The binder covers a largely hydrophobic surface formed by the target's N-terminal segment, the edge of its β-sheet and one face of its C-terminal helix, where charged residues flank a stripe of leucines and isoleucines. The target is a HypC/HybG/HupF family hydrogenase formation chaperone from the TACK group, and the design is a 76-residue helical minibinder. All structures and binding effects here are computed, and none is measured.

Target sequence: MCLGIPARIVNVKGDRAVVDFGGVTREVDTSLIEVSPGDYVIVHAGIVISKVDREEAEETLKLLKEIVEAISGREGPDG

Starting binder: SPSKIVRKVARKLKKKGYVSIAKRAAGMLSVIYPDDEGLSDDAADARANYIVDVLEENPNIMRRIERIYERQAAAA

In silico complex, binder last:
């Protein structure tokens, strides 16, 4: 069972890249799959495990962003 | 392994009958909460309760999590 989360490649530096999970950025391991900025990928346990189409990834990334906003919105920045 | 917050959310969702959604929600929340940042068990539980409440208040989000989970499971 593959529990990967899609992300967009922002920058690539050797075997690592910065990715965007719909407003949350993380550094991930890209040693398994060659990637370029703008690629959409699936990340599992900090590792890029496949590439995906933009349309498929954007639905999940939009959902992740909405989850983050809903969690943050109830407490608000000013708490 | 998932943080306490993420594990507690998954467990709470399963107990409420959201079994198909719980694992996918846990995966997505692991991006947001990669570790517990020193939270006590009680604080992590309170945070998990809050997250579950937020999800239940947003049934469109819950339905979309379920749909994406089914798609990813089929691709594996």
């Amino acid at each position: 069972m593959c529990l990967g989360i899609p992300a967009r490649i922002v920058n690539v530096k050797g075997d690592r890249a910065v990715v965007d999970f719909g407003g949350v950025t993380r550094e991930v391991d890209t040693s398994l799959i060659e990637v370029s900025p703008g690629d959409y990928v699936i990340v599992h346990a900090g590792i890029v495990i496949s590439k995906v189409d933009r349309e498929e990834a954007e639905e999940t990334l939009k959902l992740l962003k909405e989850i983050v906003e809903a969690i943050s919105g109830r407490e608000g920045p000013d708490g | 392994s998932p943080s306490k917050i993420v594990r507690k959310v998954a467990r709470k969702l399963k107990k409420k009958g959201y079994v198909s959604i719980a694992k996918r929600a846990a995966g997505m929340l692991s991006v947001i909460y990669p570790d517990d940042e020193g939270l006590s068990d009680d604080a992590a539980d309170a945070r998990a309760n809050y997250i579950v409440d937020v999800l239940e208040e947003n049934p469109n989000i819950m339905r979309r999590i379920e749909r994406i989970y089914e798609r990813q499971a089929a691709a594996a």

At the start, binder helix 2 sets M28, V31 and I32 between the target's sheet and helix. Binder helix 3 covers target I71 and R74, while helix 4 follows target L63 and I67 and forms salt bridges to target E59 and E66. Each round mutates the baseline, the best design so far, and is compared with it.

Round 1. The V31R, E57T variant is predicted to bind far worse than the baseline. Binder V31 sits among target I5, F21, V24 and L64, and binder E57 pairs with target R74. The variant has no reliable bound structure. Burying arginine's charge in a hydrophobic pocket is a likely cost, though threonine also gives up the salt bridge.

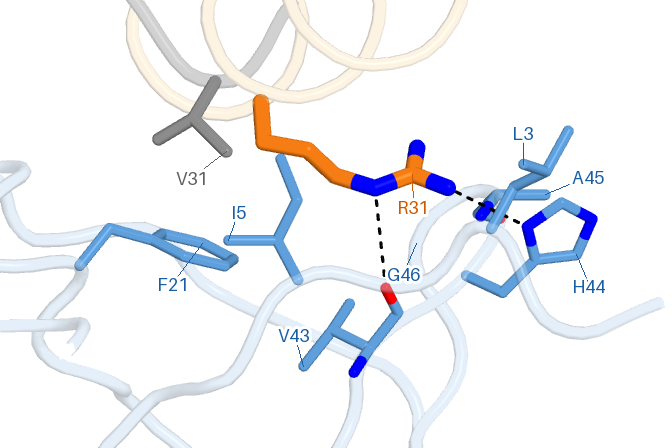
Binder V31R near target I5, F21 and V43, with the old side chain gray, the new one orange and target residues blue. Each close-up shows one of several predicted models, with close polar atoms joined by dashes; the description keeps to bonds found in a majority of the models.

Round 2. Mutations V31M and Y50D; predicted standing: they underperform the baseline. Again the binder cannot be placed with confidence. Methionine may be too long for valine's pocket, and aspartate cannot supply the ring that binder Y50 lays against target I71 and R74.

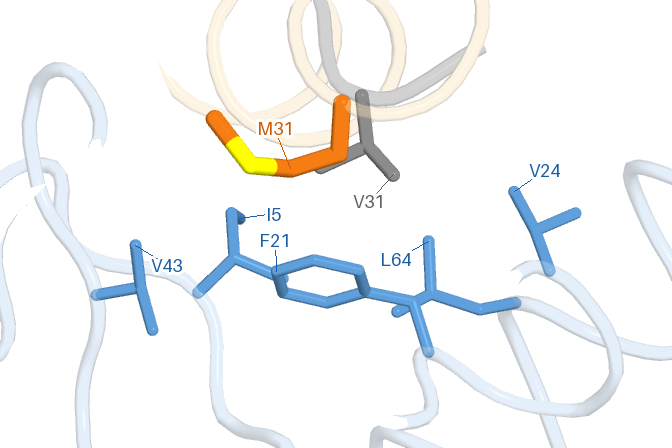
Binder V31M among target I5, F21, V24 and L64.

Round 3. Modelling places Y50H with E57D level with the baseline. Histidine keeps the hydrogen bond to the backbone of target I71 but loses tyrosine's packing, and the shorter aspartate still reaches target R74. The lost packing appears to matter little here. A tie leaves the baseline unchanged.

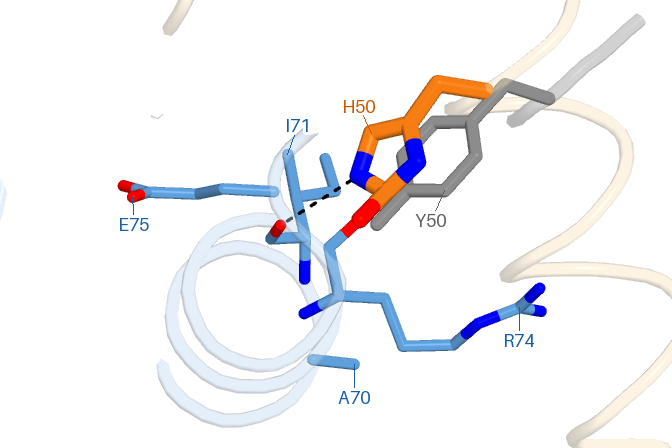
Binder Y50H beside target I71, R74 and E75.

Round 4. The M28L, Y50R variant is expected to bind about as well as the baseline. Leucine stays on target I5 and trades target L63 for L64, remaining in hydrophobic company. Arginine gives up tyrosine's contacts, including the hydrogen bond, and rests against target E75. Either both mutations are mild or their effects cancel.

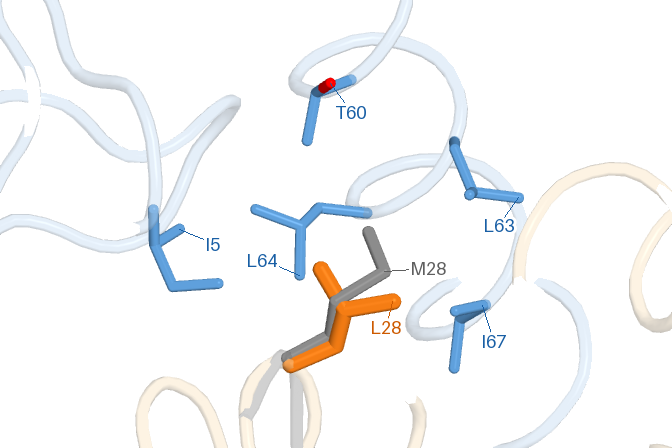
Binder M28L with target I5, L63 and L64.

Round 5. Mutations V31W and R67N; computed standing: behind the baseline. Tryptophan retains target I5 and F21 but leaves V24 and L64 to lie against R26 and V43. Binder position 67 has no lasting contact before or after, so the likelier cause is a ring too bulky to nest between the target's sheet and helix.

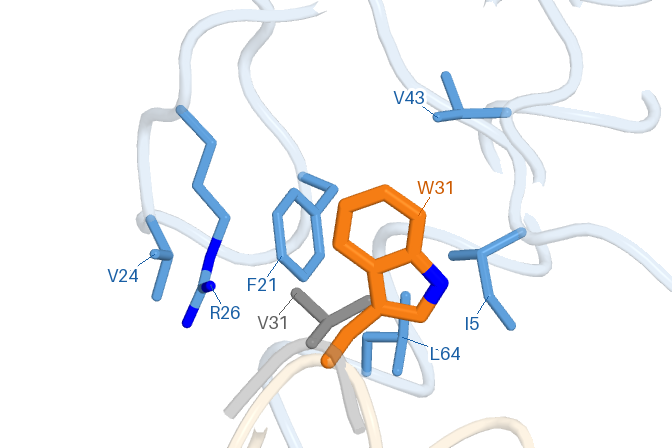
Binder V31W with target I5, F21, R26 and V43.

Round 6. The calculation puts Y50M with E57D on a par with the baseline. Methionine lies along target I71, R74 and E75 without tyrosine's hydrogen bond, and aspartate preserves the salt bridge to target R74. Binder R47 also pairs with target E75. This end of the interface seems to accept several arrangements.

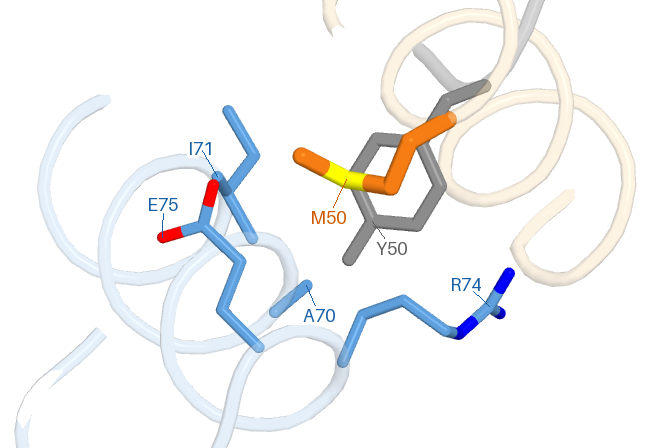
Binder Y50M next to target I71, R74 and E75.

Round 7. The G27P, A76Q variant is predicted to bind better than the baseline. Glycine only grazes target I5, whereas proline's ring presses against it. At the binder's C-terminus, glutamine reaches target M1, a contact alanine lacks. Filling the gap at position 27 may outweigh proline's usual cost in a helix, but either mutation could supply the gain. Both enter the baseline.

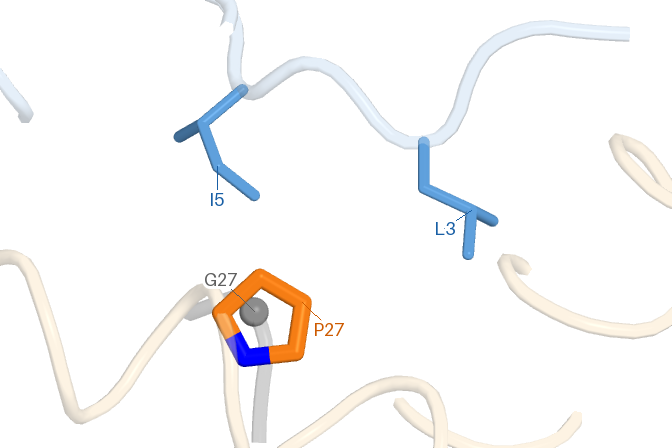
Binder G27P beside target L3 and I5.

Round 8. Mutations P27V and M28V; predicted standing: they underperform the new baseline. Binder position 27 still touches target I5. At position 28, valine gains target I5 and keeps L64 but loses L63, as does binder I61. Thinner coverage of that leucine may be responsible, and adjacent β-branched residues also suit a helix poorly.

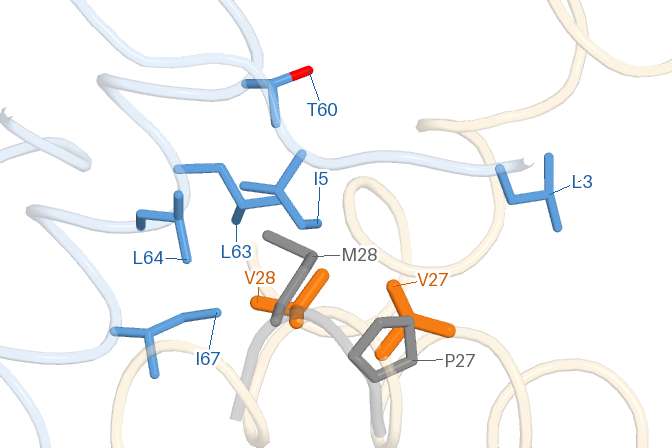
Binder M28V and P27V with target L3, I5, L63 and L64.

Round 9. Modelling places I51V with I65Y below the baseline. Valine maintains the contact with target I71, though with one carbon fewer. Tyrosine keeps target L63 but loses I67, suggesting that a large, flat ring spans these two side chains less well than isoleucine does.

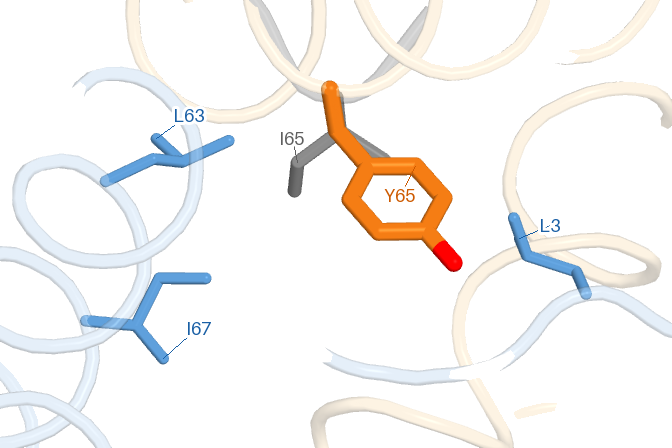
Binder I65Y near target L3, L63 and I67.

Round 10. The I51Q, R64P variant is expected to bind worse than the baseline. Glutamine brings a polar group to hydrophobic target I71, and proline removes the salt bridge to target E66. Although proline touches target L63, binder M28, I61 and I65 all lose it, perhaps because helix 4 is distorted. New contacts from binder I32 and Q72 apparently do not compensate.

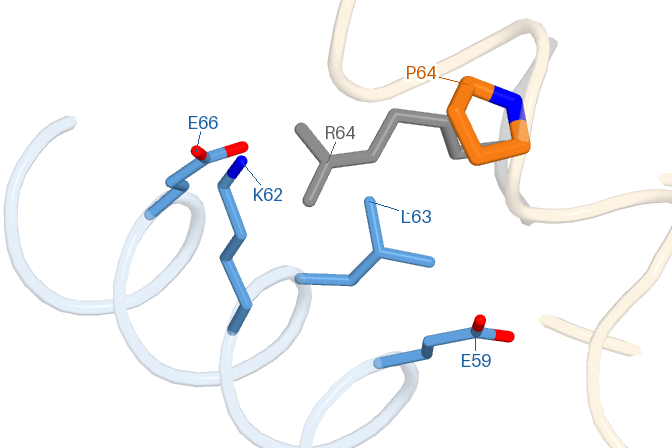
Binder R64P alongside target L63 and E66.

Round 11. Mutations I65L and A73L; computed standing: they outperform the baseline. Binder L65 meets target L63 and I67 just as isoleucine does, while position 73 goes from brushing target M1 to having no stable contact. The contacts do not explain the gain; leucine's shape or its preference for helices might. Both mutations carry forward.

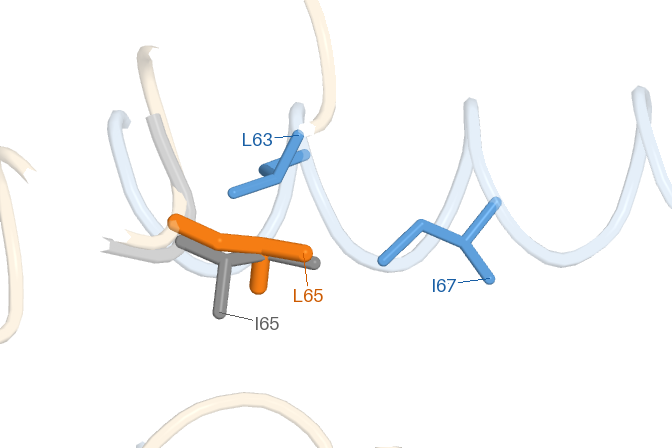
Binder I65L with target L63 and I67.

Round 12. The calculation ranks V31I with R64L below the baseline. Isoleucine picks up target L64 but loses I5, and binder R24 loses its hydrogen bond to target G4, so even one extra carbon may shift helix 2. Leucine at binder position 64 stays on target L63 but cannot form the salt bridge to E66. Either change could account for the drop.

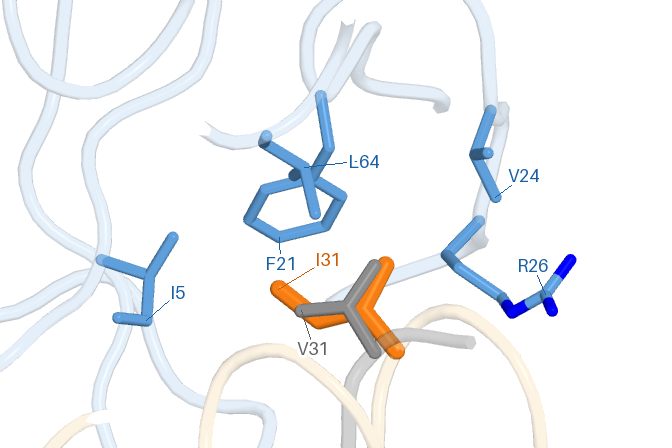
Binder V31I among target I5, F21, V24 and L64.

Round 13. The M28L, Y50F variant is predicted to bind worse than the baseline. Here binder M28 reaches target I5, T60, L63 and L64, of which leucine keeps only I5 and L64. Phenylalanine, lacking the hydroxyl, loses the hydrogen bond to target I71 and moves onto R74 and E75. Binder I51 also loses target I71. Since M28L is part of a tie in round 4, the cost may depend on its partner mutation or on the changed baseline.

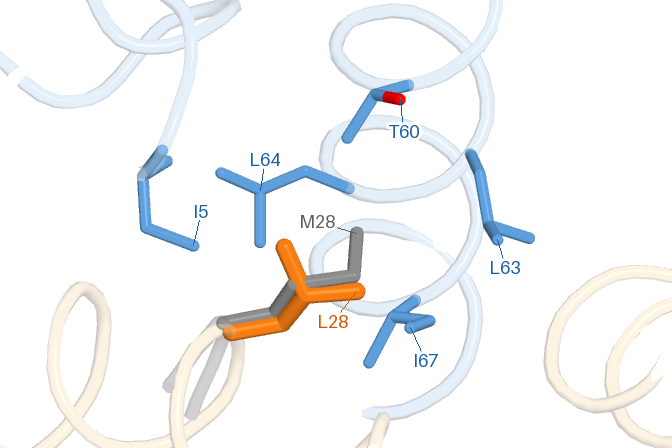
Binder M28L with target I5, T60, L63 and L64.

Round 14. Mutations R24M and P27A; predicted standing: ahead of the baseline. Methionine gives up arginine's hydrogen bond to the backbone of target G4 and only skims L3 and I5. Alanine holds target I5 and adds L3. Elsewhere, binder R67, Y69 and Q72 gain contacts with target E59, M1 and L3, respectively. Alanine plausibly fills the gap without proline's strain on the helix, though its effect is not isolated. Both mutations join the baseline.

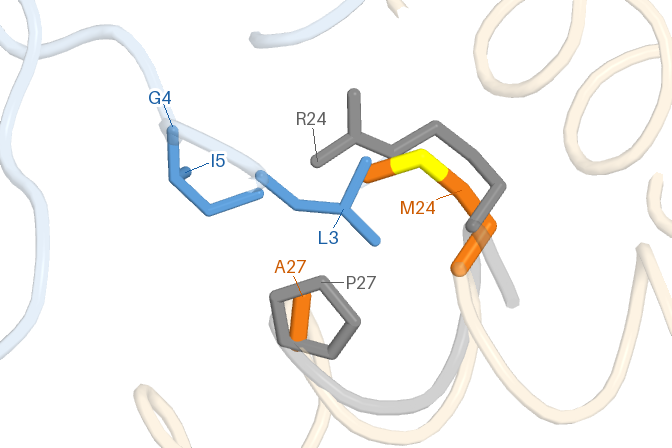
Binder R24M and P27A beside target L3, G4 and I5.

Round 15. Modelling places N60S with I68L level with the baseline. Binder position 60 makes no persistent contact in either form, and leucine takes over isoleucine's contact with target T60. Binder M24 settles against target L3, while binder R67 loses its salt bridge. These small changes seem to balance, and neither mutation is kept.

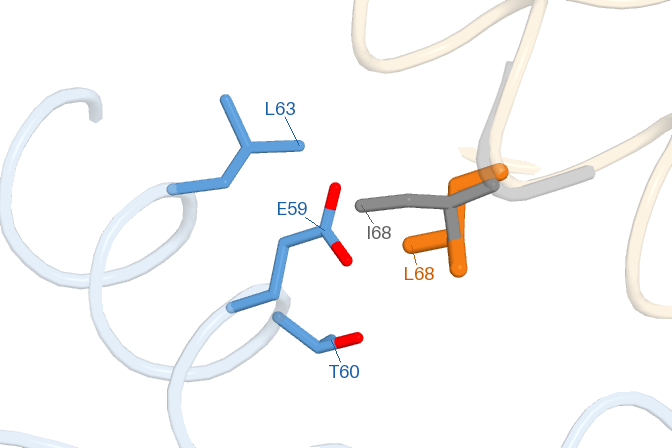
Binder I68L near target E59, T60 and L63.

Round 16. The M28W, L65T variant is expected to bind far worse than the baseline. Tryptophan adds contacts with target I5, T60 and I67, but binder A27 loses target L3, and binder V31 and I32 lose target L64. The ring may be propping its neighbours away from the surface. Meanwhile, the small, polar threonine scarcely reaches target L63 and I67, which leucine covers.

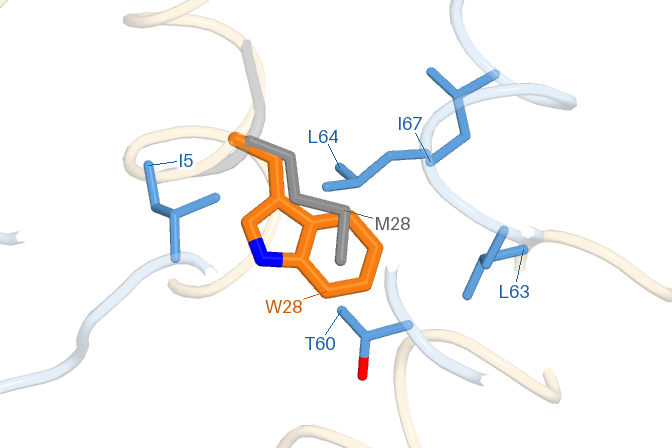
Binder M28W among target I5, T60, L63, L64 and I67.

Round 17. Mutations A27L and R71K; computed standing: they underperform the baseline. Leucine retains target L3 and I5, and lysine retains the salt bridge to target E59, but binder Y69 and L73 both lose target M1. Extra bulk at position 27 may displace the target's N-terminus, although a cost from lysine cannot be excluded.

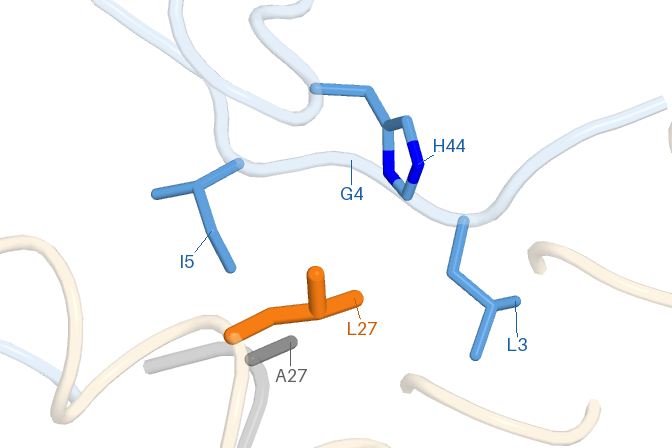
Binder A27L with target L3, G4, I5 and H44.

The best design overall comes from round 14. It carries R24M, G27A, I65L, A73L and A76Q, has a confidently modelled interface, and is predicted to bind far better than the start.

Final binder: SPSKIVRKVARKLKKKGYVSIAKMAAAMLSVIYPDDEGLSDDAADARANYIVDVLEENPNIMRRLERIYERQLAAQ

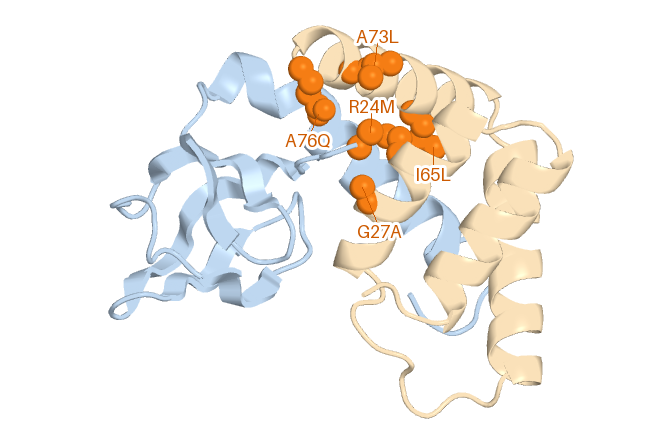
The final complex, with the target pale blue, the binder pale orange and side chains that differ from the start as orange spheres.

Because mutations come in pairs, preferences at single positions are inferences. The predictions favor a closely fitted hydrophobic core on binder helix 2. Valine suits position 31, in the pocket of target I5, F21, V24 and L64, with a backbone hydrogen bond to target R26; every variant with a larger residue there fares worse. Position 27 is best served by a small helix former such as alanine, against target L3 and I5, and position 28 by flexible methionine, against target L63 and L64. Binder I32 extends this core to target V68.

On binder helix 4, the predictions favor aliphatic side chains at I61 and L65 across target L63 and I67, bordered by arginines: binder R64 for target E66, and binder R67 and R71 for target E59. Binder Y69, Q72, L73 and Q76 hold the target's N-terminal segment. On binder helix 3, Y50, I51 and V54 surround target I71. Position 50 is more permissive, with histidine, arginine and methionine appearing in ties, though aspartate and phenylalanine appear in losses.

The changes to avoid, by these predictions, are charge or extra bulk at binder position 31, branched side chains at 27, valine or tryptophan at 28, an aromatic or small polar residue at 65, and loss of the salt bridge at 64.